The binder covers a patch of a barstar family protein from an unclassified Crossiella, where the face of a helix lies beside the strand that ends the chain. It is a nanobody of 118 residues. All structures and outcomes described here are computed, and none has been measured.

Target: MTAVEHVVDGSELRTKRAVLQAFARALSFPDYFGANLDALYDCLTDLSWLPDGAHRLHWTHAEVLRRSDPAAFAGISEVLADAVAANPRLTVQVSA

Starting nanobody: QVQLVETGGGLVQPGGSLKLSCAASGSTSNILFMGWYRQAPGKQRELVATMIRAIIVISEDSVKGRFTISRDNAKNTVYLQMNSLKPEDTAVYYCNAFVVRGGAEDYWGQGTQVTVSS

Predicted complex (target, then binder):
Amino acid sequence: MTAVEHVVDGSELRTKRAVLQAFARALSFPDYFGANLDALYDCLTDLSWLPDGAHRLHWTHAEVLRRSDPAAFAGISEVLADAVAANPRLTVQVSA
Amino acid sequence: QVQLVETGGGLVQPGGSLKLSCAASGSTSNILFMGWYRQAPGKQRELVATMIRAIIVISEDSVKGRFTISRDNAKNTVYLQMNSLKPEDTAVYYCNAFVVRGGAEDYWGQGTQVTVSS
């Protein structure tokens, strides 16, 4: 009931880098975030800089990336699933 | 190398329910997404709902609250529970598996007809 929501509007995010940078802004990733998939996994499985408790990442219009860069969409999706499985503080919602 | 077998389509009255099933076989360990698309006459195939690794759900806004996707991991089977069906839900429903091994590939079932009419 009390998860903090972090929204990424994907409606104009057409590249891996653009989506990763939007995630970094929405979840306040540390300045050393390198905008790559390994760094994304590390940050998503950490989240120690965020308030205690549960956090939900909501990625809307995700079909934009799936259309423009399907390999990036697959890679990001795989990291999201792995991170949710590894970090009980994190949930993810993806909308087309 | 992934085979998808759909069941559960049919004729139903408006407001009714159907449950679709899709069983995957073959090289299933590399399936990243598994879910459902539909194609109505004269329209393009559109996403209905899919699951990322049986954990994260993506669905189309027009079916939210009415359709529920679920998965039985032991059977490599994905289900689509369709409630409150409307005539505009009439379409061929296709099971889809998206596989990332050796490149991104979509696999499709044969399709199952869902018809909503009085």

Residues are numbered sequentially along each chain, without an antibody numbering scheme. In the starting model, the binder's L32 and F33 in CDR1 rest on the helix around target F73, A74, S77 and E78. In CDR2, I52 meets target S77, R53 forms a salt bridge with target E78, and I55, I56 and I58 spread from the helix toward the strand at target V92 and V94. Framework residue Y37 forms a hydrogen bond with target R66. Each round edits the binder and is compared with the best design so far.

What happens when S59A removes a hydroxyl from the end of CDR2?

Prediction: The effect is neutral, and the starting design stays. Serine only grazes target V94 and A96, and alanine only grazes A96. Nearby, binder I55 picks up target L80, V92 and V94, while I56 lets go of L80 and A81. The hydroxyl appears to contribute little.

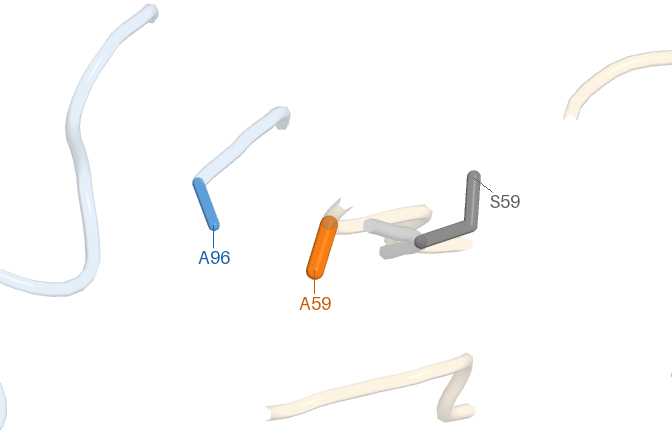
S59A beside target A96, with the old side chain in gray, the new one in orange and the target's residues in blue. The close-ups each come from a single predicted structure, whose polar contacts are dashed; the text counts only contacts that most of the models share.

How does the design respond to F98Y, which adds a hydroxyl to a ring in CDR3?

Prediction: The effect is positive, and Y98 is carried forward. Phenylalanine hardly reaches target A74, whereas tyrosine settles against it, and binder F33 now touches A74 too. Alanine's small side chain lets a ring lie close to the helix, so a snugger fit there may explain the gain.

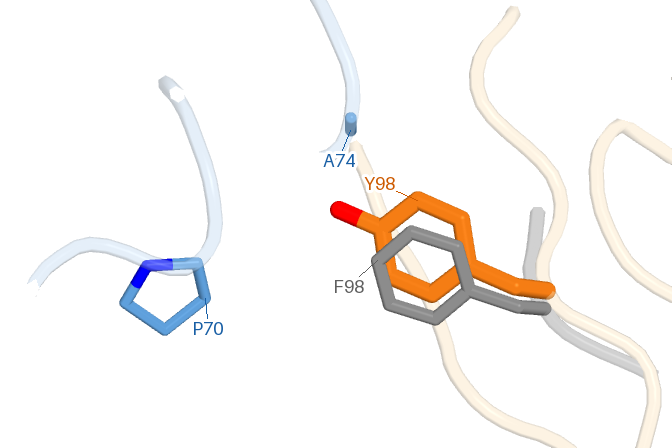
F98Y with target P70 and A74.

What comes of F33Y+I55L, a hydroxyl added in CDR1 and a branch moved in CDR2?

Prediction: The pair makes no real difference, and neither edit is kept. Y33 retains target F73 and A74, gives up S77, and reaches R66 with a hydrogen bond. Position 55 trades target V84 for S77, L80 and V94. The binder shifts, and its I58 gains a backbone hydrogen bond with target A96 while its I56 loses L80, A81 and V92. Gains and losses may cancel, but the two edits cannot be judged separately.

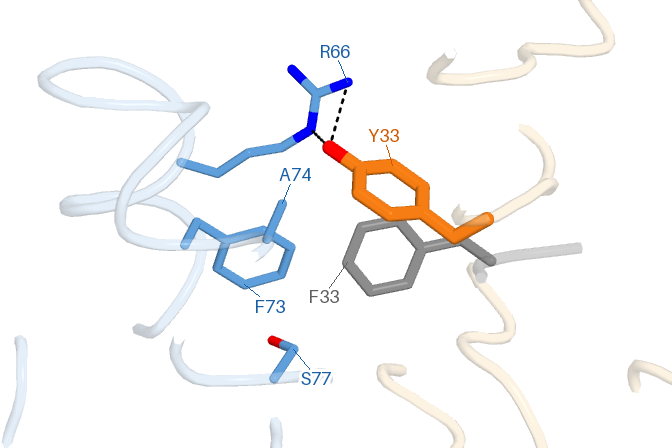
F33Y with target R66, F73, A74 and S77.

What does the larger ring of Y98W do in CDR3?

Prediction: Its effect is negative, so tyrosine stays. Tryptophan keeps the contact with target A74 and extends over R66, P70 and F73. The added contacts do not explain the loss, though the bulky double ring may be awkward to accommodate. Touching more of the target does not guarantee a better design.

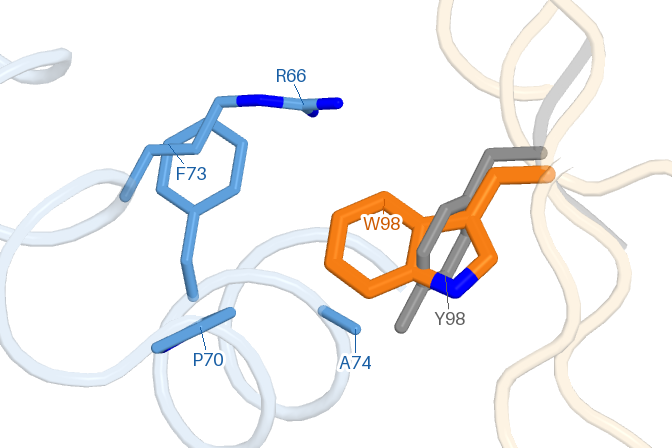
Y98W with target R66, P70, F73 and A74.

How does V57Y+S59L fare, with two larger side chains in CDR2?

Prediction: The effect is strongly negative, and both edits are dropped. Before and after, position 57 only brushes target V94, and position 59 only brushes V94, S95 and A96. Binder I55 also loses target V84. The extra bulk buys no firm contact and may disturb the loop, although either edit could be responsible.

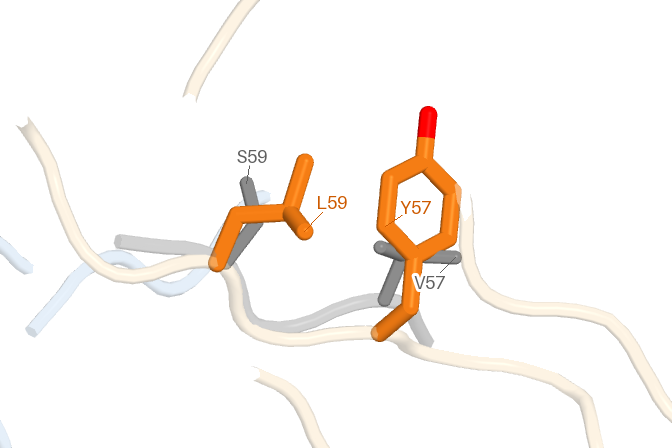
V57Y+S59L, with no target residue close enough to be drawn.

What follows from I56H, which puts a polar ring in CDR2?

Prediction: A large negative effect follows, and isoleucine stays. I56 lies against target L80, A81 and V92, all nonpolar, while histidine leaves them and merely skims V94. The binder shifts: I55 moves onto target L80 and A81, F33 loses S77, and I58 loses V94. A polar ring is probably a poor match for this greasy patch between helix and strand.

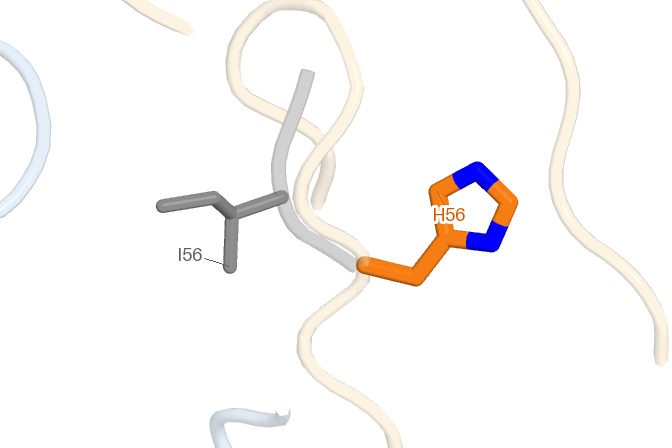
I56H, with the old binder laid onto the new pose and no target residue close enough to be drawn.

And what does histidine do in CDR1, as F33H?

Prediction: The effect is strongly negative, and the edit is discarded. Phenylalanine covers target F73, A74 and S77. With histidine, the binder cannot be placed on the target with confidence, so no new contacts can be described. The smaller, more polar ring seems unable to replace phenylalanine on this largely nonpolar spot.

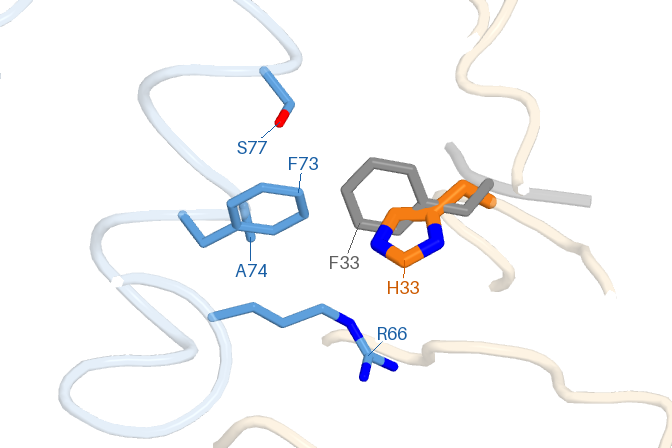
F33H with target R66, F73, A74 and S77.

What about F33L, which is nonpolar but has no ring?

Prediction: This edit has a negative effect and is not kept. Leucine holds on to target F73 but loses A74 and S77. Binder R53 no longer lies against target E78 and A81, and a new hydrogen bond from Y98 to the backbone of target P70 does not make up the difference. Being nonpolar is apparently not enough here.

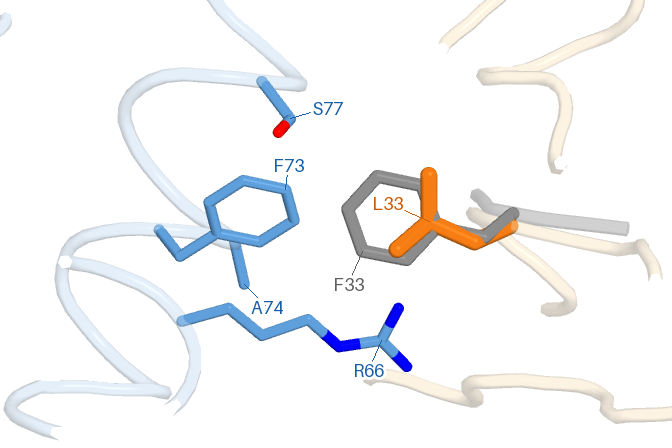
F33L with target R66, F73, A74 and S77.

How does F33I compare, with its branch closer to the backbone?

Prediction: The effect is negative, and F33 remains. Isoleucine also reaches only target F73, even though binder Y98 gains contact with R66 and F73 and a hydrogen bond to the P70 backbone. Taken together, the variants suggest that position 33 needs a broad, six-membered aromatic ring to span the helix face.

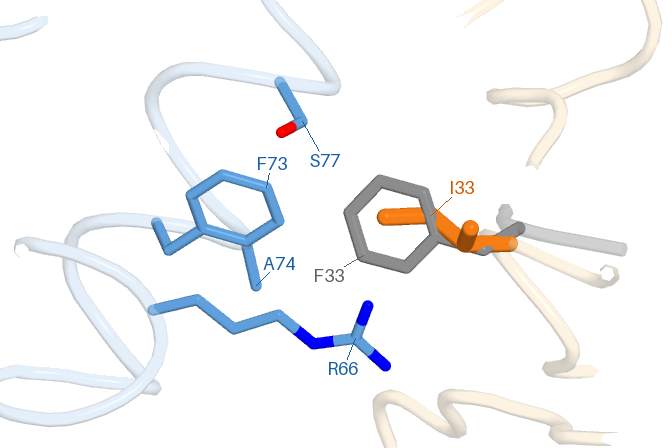
F33I with target R66, F73, A74 and S77.

What results when I52L reshapes a CDR2 side chain without changing its size?

Prediction: The result is a positive effect, and L52 joins Y98 in the best design so far. Isoleucine touches target S77, while leucine touches both S77 and E78. Binder I55 gains target L80, A81 and V92, although L32 loses A74 and R53 loses its salt bridge with E78. Leucine may let the loop sit better on the nonpolar patch, which would outweigh the lost charge pair.

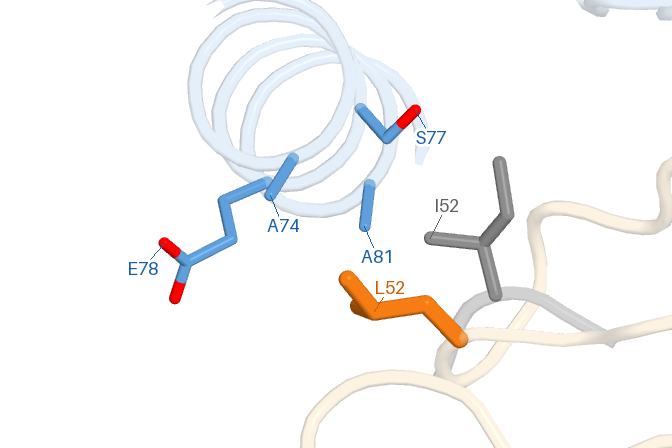
I52L with target A74, S77, E78 and A81.

What is the outcome of I55L+Y98M, with leucine in CDR2 and a flexible chain in CDR3?

Prediction: The effect is strongly positive, and both edits are carried forward. Position 55 keeps target L80 and V92, gives up A81, and adds S77 and V94, so it bridges helix and strand. M98 lies along target R66, giving up tyrosine's contacts with P70 and A74 and its hydrogen bond. Binder L32 regains target A74, and Y37 gains a hydrogen bond to target E63. Leucine plausibly fills the groove, and methionine suits the nonpolar stem of arginine, but the credit belongs to the pair.

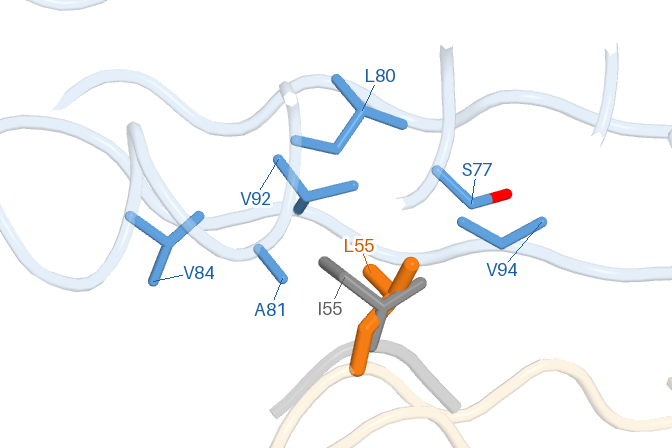
I55L with target S77, L80, A81, V84, V92 and V94.

How do the polar edits L52H+N96E, in CDR2 and CDR3, play out?

Prediction: Together they have a negative effect, and neither is kept. H52 forms a hydrogen bond with target E78 but loses leucine's contact with S77. At binder position 96, a hydrogen bond to target R66 becomes a salt bridge, and binder R53 recovers its salt bridge with E78. Such pairings look attractive, but polar groups must shed water to form them and may not repay that cost. Which edit does the harm is unresolved.

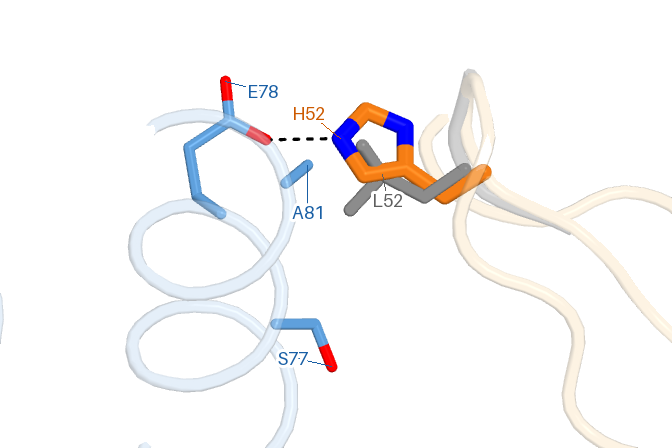
L52H with target S77, E78 and A81.

What does S59F bring to the end of CDR2?

Prediction: It brings a large negative effect, so serine stays. Serine only grazes target A96, and the ring makes just glancing contact with V94, S95 and A96. Meanwhile binder L55 loses target S77, L80 and V92 and moves to A81. Since alanine is tolerated and both designs with a larger residue here suffer, bulk at position 59 probably unsettles the loop.

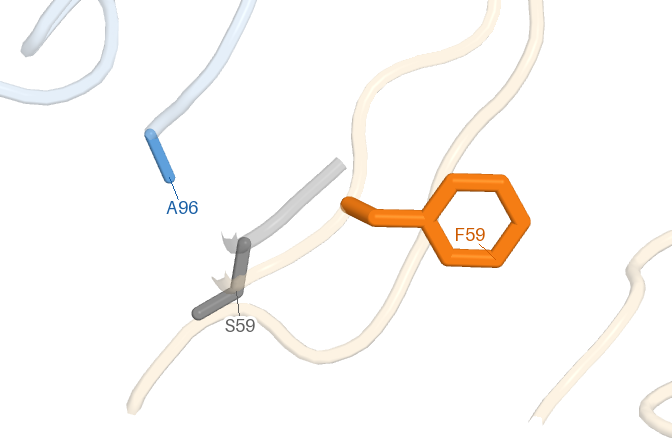
S59F with target A96.

What happens when I56V trims a CDR2 side chain by one carbon?

Prediction: The effect is about nil, and I56 is retained. In this design, isoleucine only skims target V94, and valine does the same. Binder E60 loses a hydrogen bond to target Q93 at no evident cost. With L55 in the groove, position 56 seems to tolerate a smaller nonpolar residue.

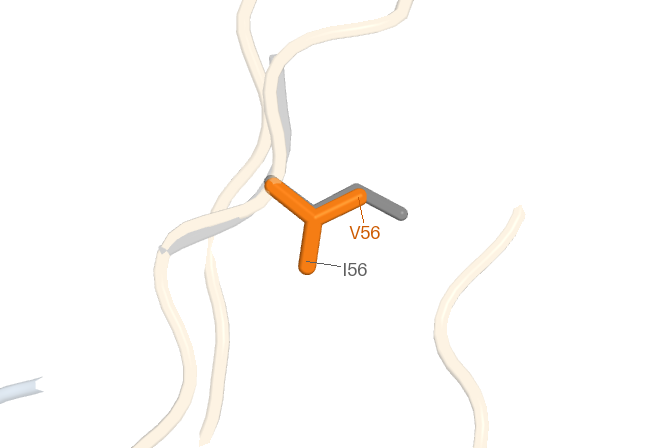
I56V, with no target residue close enough to be drawn.

Where does F33L+L55I lead, with one edit in CDR1 and one in CDR2?

Prediction: It leads to a strongly negative effect, and both edits are rejected. L33 keeps target F73 but loses S77. Where L55 touches target S77, L80, V92 and V94, isoleucine finds no stable contact. Binder V57 also leaves target V94, and I58 loses its backbone hydrogen bond to that residue. F33L is unfavorable alone in an earlier design, so the loss cannot be assigned to L55I alone.

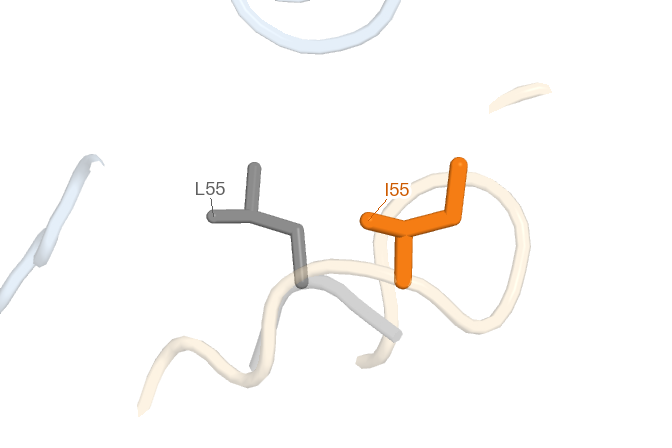
L55I, with the old binder laid onto the new pose and no target residue close enough to be drawn.

What does L55V, a shorter side chain in CDR2, do by itself?

Prediction: On its own it has a large negative effect, and leucine stays. Valine touches only target A81 in place of S77, L80, V92 and V94. Binder V57 loses target V94, and I58 loses its backbone hydrogen bonds with V94 and A96. The R53 salt bridge with target E78 returns without rescuing the design. Leucine's reach into the groove appears to help hold CDR2 against the strand.

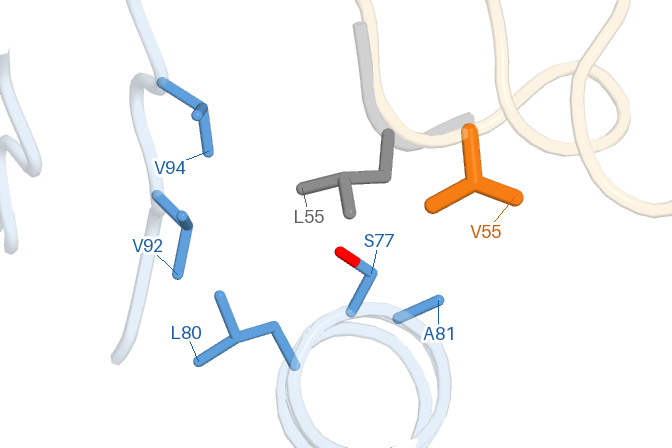
L55V with target S77, L80, A81, V92 and V94.

The best design overall comes from the I55L+Y98M round and differs from the start by I52L+I55L+F98M. It is predicted to be far better than the start, and its interface is modelled with confidence.

Final nanobody: QVQLVETGGGLVQPGGSLKLSCAASGSTSNILFMGWYRQAPGKQRELVATMLRALIVISEDSVKGRFTISRDNAKNTVYLQMNSLKPEDTAVYYCNAMVVRGGAEDYWGQGTQVTVSS

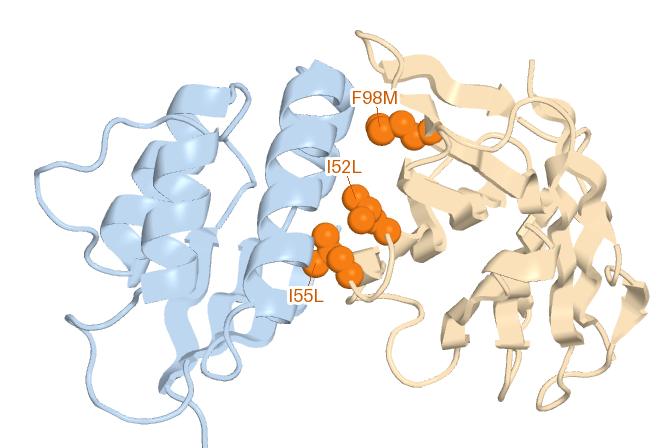
The whole final complex, with the target in pale blue, the binder in pale orange and the side chains that differ from the start as orange spheres.

Against this target, the predictions favor nonpolar side chains of the right shape in the middle of the interface. Binder position 33 needs a ring like phenylalanine's over target F73 and S77. Leucine suits position 52, against target S77 and E78, and position 55, in the groove lined by target S77, L80, V92 and V94. That leucine appears to support the backbone pairing of binder I58 with target V94 and A96. Position 56 accepts isoleucine or valine, and position 59 does best when small. Methionine at 98 fits along target R66, though it is tested only together with I55L.

Polar contacts surround this core in the final model: binder Y37, N96 and D106 engage target R66, Y37 also meets target E63, R53 pairs with target D82, and E60 bonds to target H58 and Q93. The predictions argue against histidine at 33 or 56, leucine or isoleucine at 33, valine at 55, bulk at 59 and tryptophan at 98, and against giving up a close nonpolar fit for an extra salt bridge.